Substitutions in a nanobody designed against a HigA family antidote protein

The target was the HigA family addiction module antidote protein from Oceanospirillales, possibly a single domain of it: MNMEGTIMTIKDHPHPGLILSKFLARRYITVGDLCTQMDIQSSHIENVLHGRRRIGALFAHRLCQAIGGKPQIWMRLQKRYDNAQQNPLP

The starting nanobody, numbered sequentially along its chain, was: QVQLQESGGGLVQPGGSLRLSCAASGSSFNFGIAGWYRQVPGKERELVATILKNGGTKFADSARGRFTISRGNAKNTVYLQMNNLKPEDTAVYYCWSLVIDDTVTETWGQGTQVTVSS

Computed backbone of the complex, before any changes:
Amino acid sequence: MNMEGTIMTIKDHPHPGLILSKFLARRYITVGDLCTQMDIQSSHIENVLHGRRRIGALFAHRLCQAIGGKPQIWMRLQKRYDNAQQNPLP
Amino acid sequence: QVQLQESGGGLVQPGGSLRLSCAASGSSFNFGIAGWYRQVPGKERELVATILKNGGTKFADSARGRFTISRGNAKNTVYLQMNNLKPEDTAVYYCWSLVIDDTVTETWGQGTQVTVSS
């Protein structure tokens, strides 16, 4: 665990798209900016940011080419979210 | 652990220039998205500039046209060039960058003071 600087949600395992959305808003990064940098359609990015679409391997890889970090982290966050949806917290 | 070290602050006259530097320590760290915030006493920190890994930049309105942000050749340094400084630019300037461990978090430097005064 390390919750320093992490934005709390109503769940321990928020949808990773919502985490990304908050990060981008705090830094003035738009869907348009990501669309250009990632070569991914803006509708796909918007669906991810609103929690309507999963972060898959291609998305994670291209995201990290644009903002840094390791794709595996985003994929792990997605897996944690998926698991939490199948096994809700008590 | 990654640590960020700001430098380049100081006292400057109105209309002057300063170049702030932010260096990351840690042999495996390369800046992804990075940027600068500033804080005036009694106010919350405000975003000044952001640089994307692939070179895109964004600026707060107060900085646009006067400040530029860039990366160093070694990719472990980010610079903020501040021109035509005004007394309103007086603040502590903080570097930040993305850190991803088990969560998506930020890391911050200790800050460097910029004072614009006659």
């Amino acid at each position: 665990m390390n919750m320093e600087g992490t934005i709390m949600t109503i769940k321990d395992h928020p949808h990773p798209g919502l985490i990304l959305s908050k990060f981008l808003a705090r830094r003035y990064i738009t869907v348009g900016d990501l669309c250009t940098q990632m070569d991914i359609q803006s509708s796909h990015i918007e669906n991810v940011l609103h929690g309507r679409r999963r972060i898959g391997a291609l998305f994670a890889h291209r995201l990290c080419q644009a903002i840094g970090g390791k794709p595996q982290i985003w994929m792990r966050l997605q897996k944690r979210y998926d698991n939490a949806q199948q096994n809700p917290l008590p | 652990q990654v640590q960020l070290q700001e430098s380049g602050g100081g006292l400057v006259q109105p209309g002057g220039s300063l170049r702030l530097s932010c260096a990351a320590s840690g042999s495996s760290f390369n800046f992804g998205i990075a940027g600068w915030y500033r804080q005036v006493p009694g106010k919350e920190r405000e975003l000044v500039a952001t640089i994307l890994k692939n070179g895109g930049t964004k600026f707060a309105d107060s900085a646009r046209g006067r400040f530029t942000i860039s990366r160093g050749n070694a990719k472990n340094t980010v610079y903020l060039q501040m021109n035509n400084l005004k007394p309103e630019d007086t603040a502590v300037y903080y570097c930040w960058s993305l850190v991803i461990d088990d969560t998506v978090t930020e890391t911050w430097g200790q800050g460097t003071q910029v004072t614009v005064s006659s």

All structures were computed rather than measured, so every effect on binding should be read as a prediction.

In trial 1, I33Y+E106D was predicted to weaken binding. The substitutions put an aromatic ring into the binder's CDR1 and shortened an acidic side chain in CDR3. Neither this variant nor the starting design could be placed reliably on the target, so no contacts explained the result, and the starting design remained the current lead.

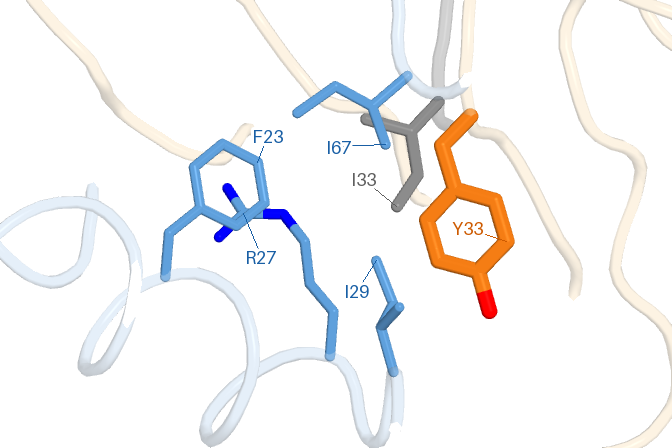
I33Y near target F23, R27, I29 and I67, with the old side chain gray, the new one orange and target residues blue. Here and below, any dashes link polar atoms that lie close in one sampled model; some don't hold up in repeat predictions, and the text doesn't count them.

Trial 2 tested I100L, which left predicted affinity essentially unchanged. Leucine preserved the size and hydrophobicity of this CDR3 residue while moving its branch point. The binding orientation was still uncertain, and I100 was kept.

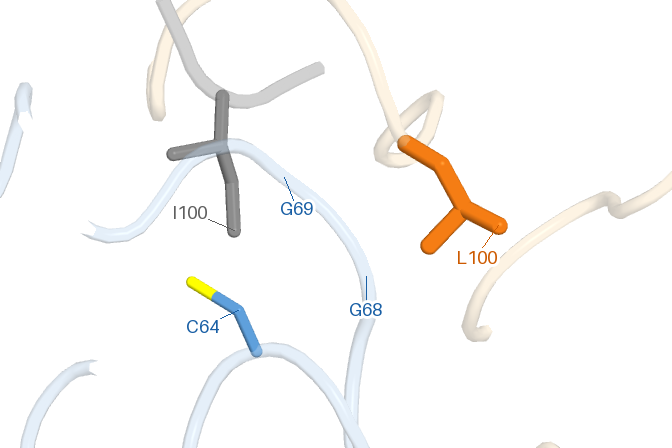
I100L near target C64, G68 and G69, with the old binder laid onto the new pose.

G32K+I33W, in trial 3, was expected to reduce affinity. It enlarged two neighboring CDR1 residues and added a positive charge. With no dependable model of the complex, the cause was unclear, and both substitutions were discarded.

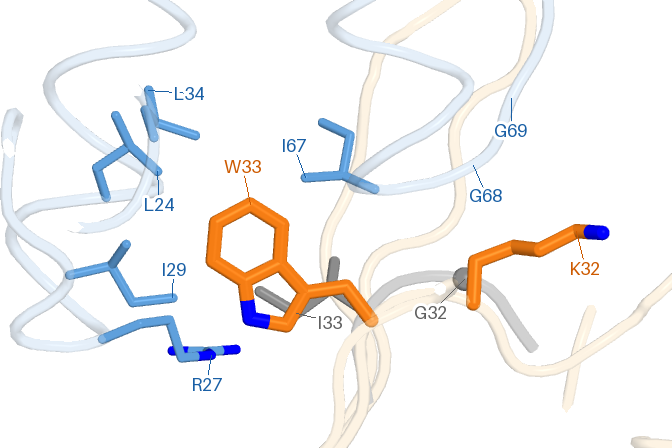
G32K+I33W with target L24, R27, I29, L34, I67, G68 and G69.

In trial 4, L52F+G56T was predicted to stabilize the complex greatly. The nanobody now took up a well-defined position, with F52 in CDR2 packed against target I29 and Q37, and T56, in the same loop, grazing Q37. A broad aromatic ring could plausibly cover the isoleucine and the aliphatic part of the glutamine better than leucine, although the two substitutions were not tested separately. This variant became the current lead.

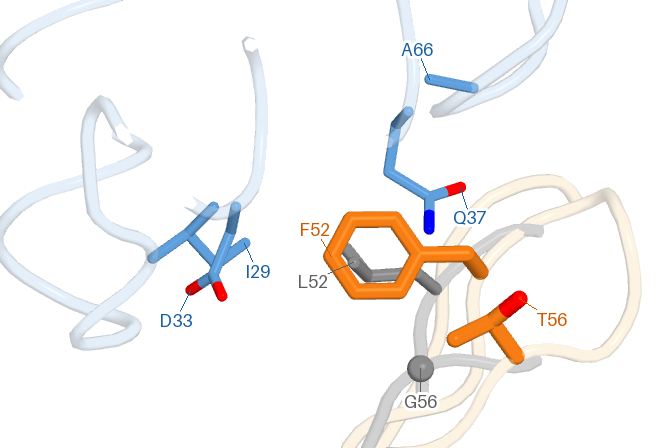
L52F+G56T with target I29, D33, Q37 and A66.

Trial 5 introduced G32L, and the variant was expected to be a weaker binder. Binder G32 had lightly touched target I67 and G68. Leucine packed against G68, but the hydrogen bond from framework Y37 to target R27 disappeared. A side chain here may have shifted the binder enough to disturb a contact elsewhere. Glycine was retained.

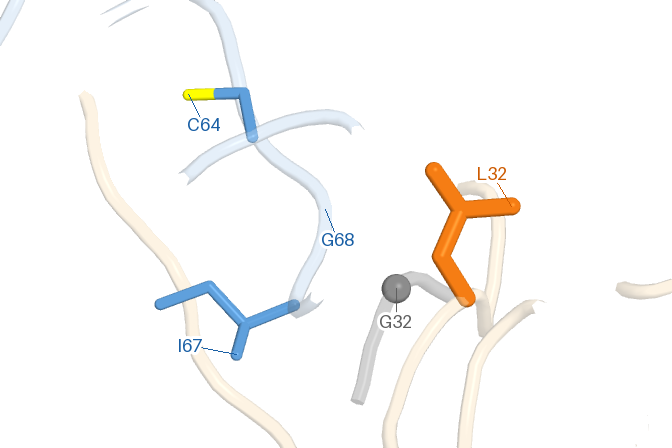
G32L with target C64, I67 and G68.

The I33V+F52N variant of trial 6 was predicted to bind far more weakly. In the current lead, binder I33 packed against target F23 and I67 and formed a backbone-to-backbone hydrogen bond with I67, while F52 covered target I29 and Q37. With a shorter side chain at one position and a small polar amide at the other, the complex no longer had a reliable arrangement. Loss of hydrophobic surface was the likely cause, though the share of each substitution was unknown. Neither was kept.

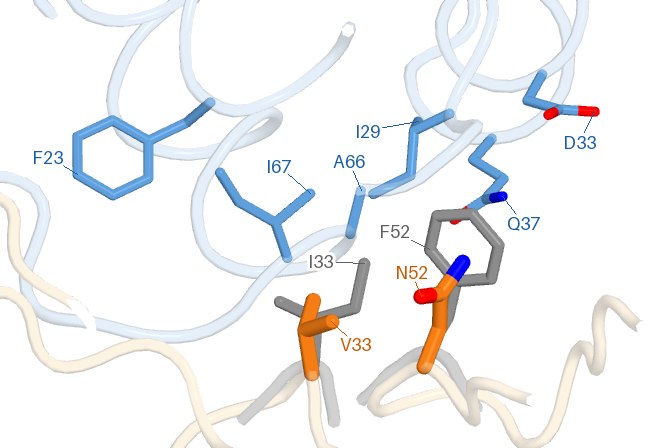
I33V+F52N with target F23, I29, D33, Q37, A66 and I67.

In trial 7, N54V was expected to reduce affinity. Binder N54, in CDR2, had formed a hydrogen bond with target Q37. Valine has no polar side-chain atoms and only brushed target Q37 and Q65. The glutamine's amide therefore seemed to favor a polar partner, and the current lead stood.

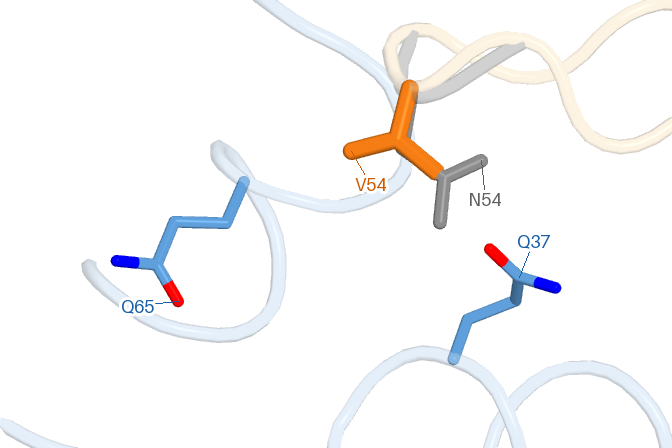
N54V with target Q37 and Q65.

Trial 8 examined N54T, which was expected to enhance affinity. Threonine kept the hydrogen bond to target Q37, and nearby binder T56 now packed against that residue. Framework R45 also came close to target R27, a potentially repulsive pairing. Threonine resembles valine in shape but carries a hydroxyl, so the two trials together pointed to the value of the hydrogen bond. Its advantage over asparagine may have come from a more compact fit. T54 joined the current lead.

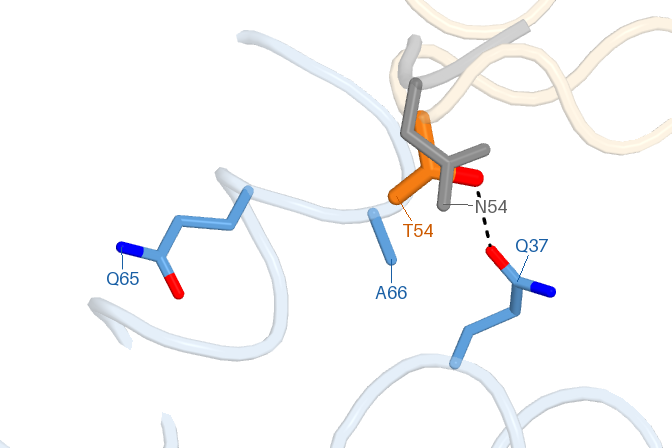
N54T with target Q37, Q65 and A66.

With I33L+I100L, in trial 9, predicted affinity stayed about the same. Binder L33 preserved the backbone hydrogen bond to target I67 and the packing against I29 and I67, but lost F23. Binder residue 100 moved from target G69, I73 and W74 to G68 and G69. Elsewhere, binder V104 gained contact with target F23, W96 lost it, L98 left target I67, and R45 drew away from target R27. These gains and losses apparently balanced, and both isoleucines stayed.

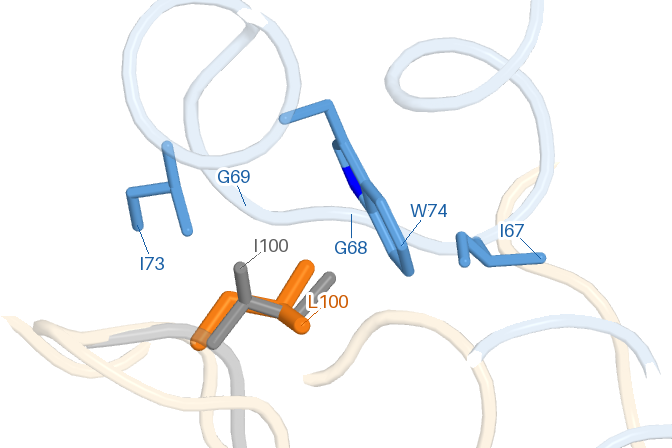
I100L with target I67, G68, G69, I73 and W74.

In trial 10, G32P+T105S was predicted to destabilize the complex. Binder P32 packed against target G68, where glycine had made only light contact, while CDR3 residue 105 had no persistent target contact as either threonine or serine. Binder I100 lost its packing against target W74, and relief of the charge pairing between binder R45 and target R27 evidently did not compensate. Proline's rigid backbone was a plausible cause, but this pair could not establish that. It was set aside.

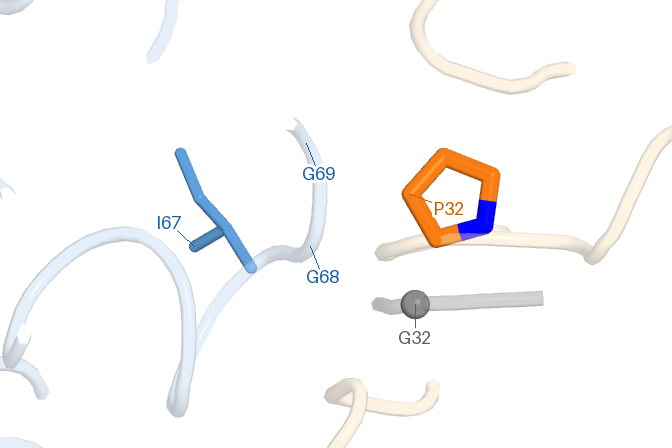
G32P with target I67, G68 and G69.

Trial 11 combined T56G+T103G, and the variant was predicted to bind much more tightly. Restoring glycine at binder position 56 gave up a hydrogen bond and packing with target Q37, leaving only a slight touch. In CDR3, T103 had made no lasting contact, whereas G103 grazed target G69, I73 and W74. Binder Y37 gained packing against target Y28, and T54 against target A66. Meanwhile, binder I33 lost target F23, K53 lost target Q65, and R45 moved away from target R27.

These local contacts did not readily explain so large a gain. The glycines may have let the loops settle more comfortably, but neither could be credited alone. Both were carried into the current lead.

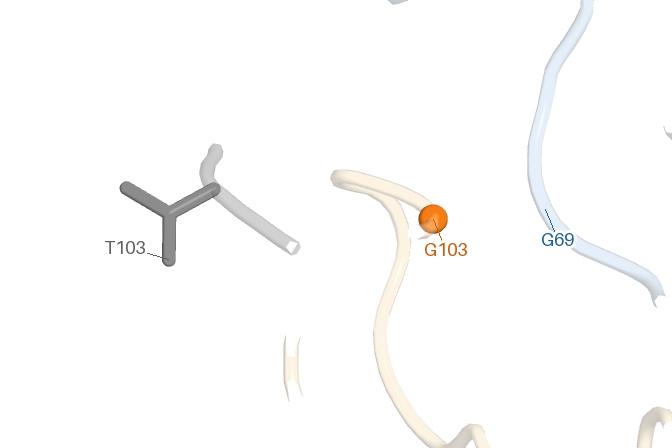
T103G near target G69, with the old binder laid onto the new pose.

G32P+T54N, in trial 12, was expected to reduce affinity sharply. Binder P32 again packed against target G68. N54 formed hydrogen bonds with both the side chain and the backbone of target Q37, but lacked threonine's packing against A66. Binder K53 gained contact with target I67 and G68, and I100 with I67, while binder I33 lost target I29 and Y37 lost its hydrogen bond to target R27. The new contacts apparently could not make up for the disturbed ones, and the current lead was unchanged.

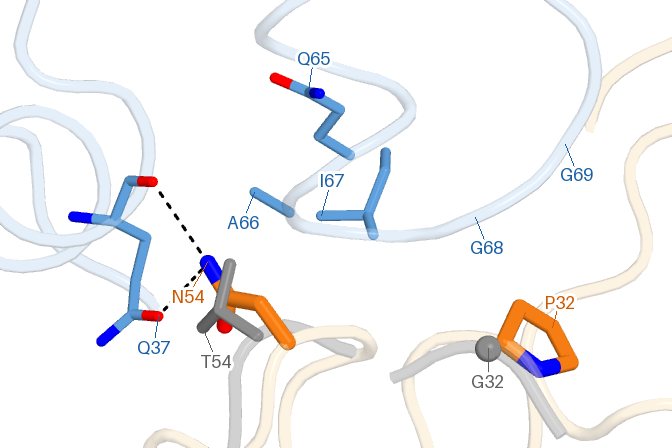
G32P+T54N with target Q37, Q65, A66, I67, G68 and G69.

Trial 13 tested G32P alone, which was predicted to weaken binding. Proline packed against target G68, binder K53 reached target I67, and I100 packed against target G69 and I73. However, the hydrogen bond from binder Y37 to target R27 was lost, as it had been with leucine, and T54 left target A66. Glycine, which was kept, probably allowed a close approach that larger residues disrupted. The smaller penalty than in trial 12 also implied that T54N had added a cost of its own.

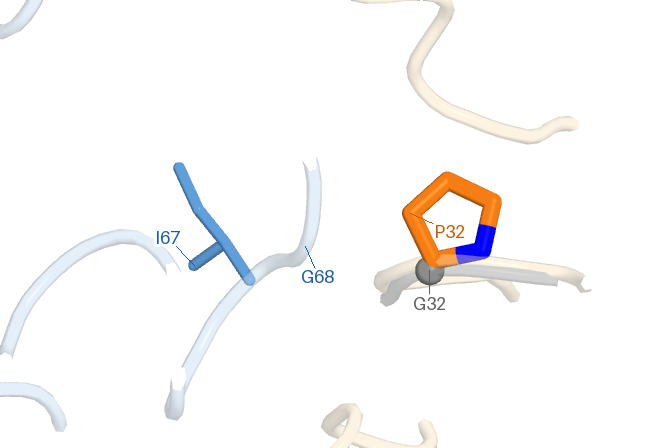
G32P with target I67 and G68.

In trial 14, D101S had little effect on predicted affinity. Binder D101, in CDR3, had packed against target K70 and formed a salt bridge with it, whereas serine merely brushed target I73. The hydrogen bond from binder Y37 to target R27 and the packing of T54 against target A66 were also lost, so those losses alone could not explain the proline result. D101 remained.

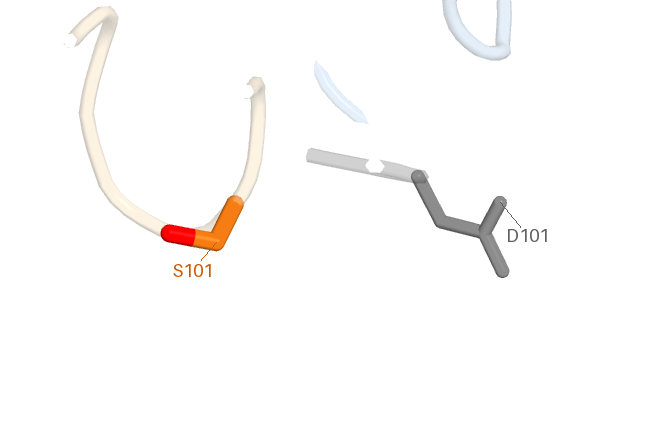
D101S with the old binder laid onto the new pose and no target residue close enough to be drawn.

D101L, in trial 15, was expected to bind about as well as the current lead. Leucine also gave up target K70 for a faint contact with I73. Since both a small polar residue and a hydrophobic one were tolerated, the salt bridge probably contributed little, as is common when water competes for surface charges. Aspartate was again retained.

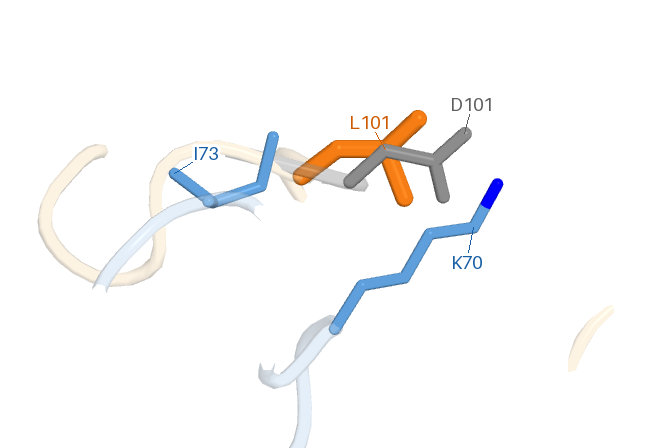
D101L with target K70 and I73.

Trial 16 paired I100L+T105S, with no appreciable change in predicted affinity. Binder I100 had only grazed target G69, while leucine packed against G68 and G69. Binder residue 105 still made no sustained contact. The closer packing on this glycine-rich target loop seemed to bring little benefit, and the pair was not adopted.

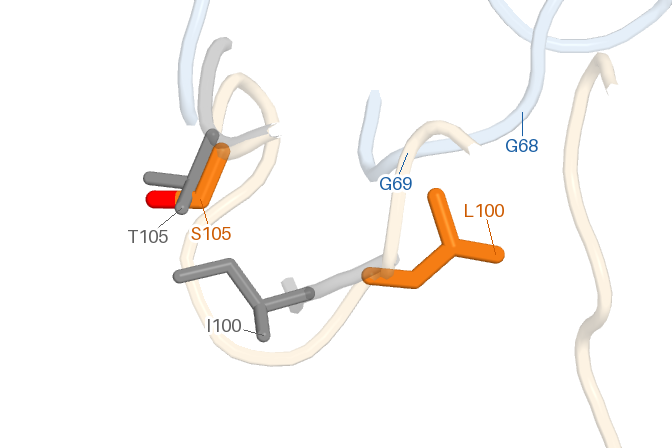
I100L+T105S with target G68 and G69.

In trial 17, I33L+I100L was expected to give a weaker binder. Binder L33 kept the backbone hydrogen bond to target I67 and the packing against I29 and I67, and added F23. L100 packed against target I67, G68 and G69. These fuller contacts did not explain the decline. Trial 16 cast some suspicion on I33L, but it was never tested alone, and the same pair had been neutral in trial 9. Its effect evidently depended on the surrounding sequence, and the current lead was kept.

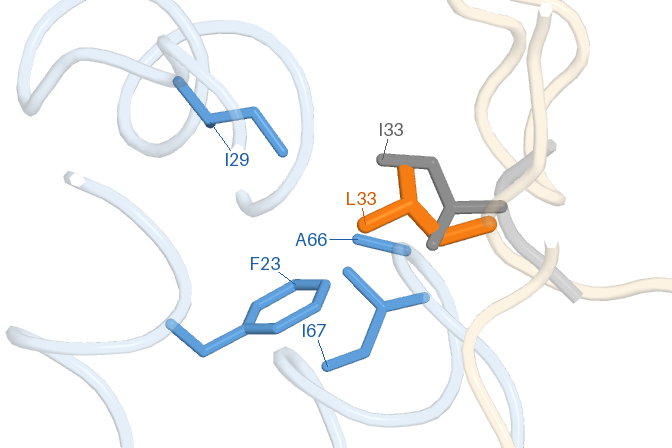
I33L with target F23, I29, A66 and I67.

The best design was that of trial 11, which was predicted to bind far more tightly than the starting nanobody. With position 56 returned to glycine, it differed from the start by L52F+N54T+T103G: QVQLQESGGGLVQPGGSLRLSCAASGSSFNFGIAGWYRQVPGKERELVATIFKTGGTKFADSARGRFTISRGNAKNTVYLQMNNLKPEDTAVYYCWSLVIDDGVTETWGQGTQVTVSS

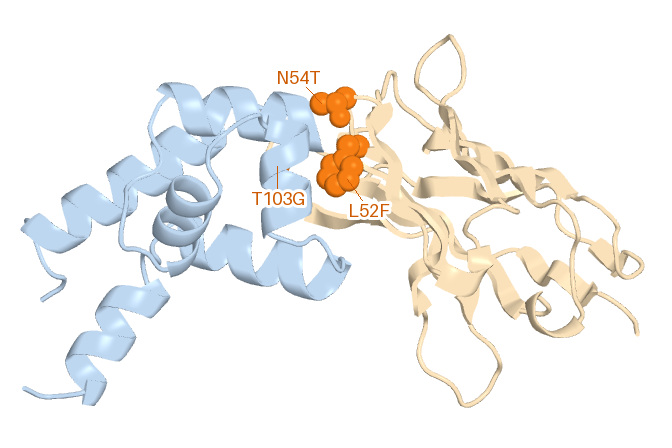
The whole final complex, with the target pale blue, the binder pale orange and the side chains that differ from the start as orange spheres.

Against this target, the predictions favor a hydrophobic center with well-placed polar contacts around it. They favor an aromatic residue at binder position 52 against target I29 and Q37, and isoleucine at position 33 against target I29 and I67. Position 54 is best served by threonine, which can hydrogen bond to target Q37 while packing on A66. Backbone hydrogen bonds join binder I33 to target I67 and binder K53 to target A66. Glycine is preferred at binder position 32, and glycines at 56 and 103 were favorable as a pair.

Other positions support the modeled interface, although their individual importance was not tested. Binder W96, L98 and V104 cover target I19, F23, I67 and W74, while framework Y37, L47 and W108 meet target R27 and Y28. Binder E106 forms salt bridges with target R26 and R27, and K58 with target D33. Binder positions 100, 101 and 105 appear more tolerant. The predictions argue against leucine or proline at binder position 32, valine or asparagine at 54, and shrinking the hydrophobic residues at 33 and 52 together. They also give no reason to pursue extra contacts around target G68 and G69 for their own sake.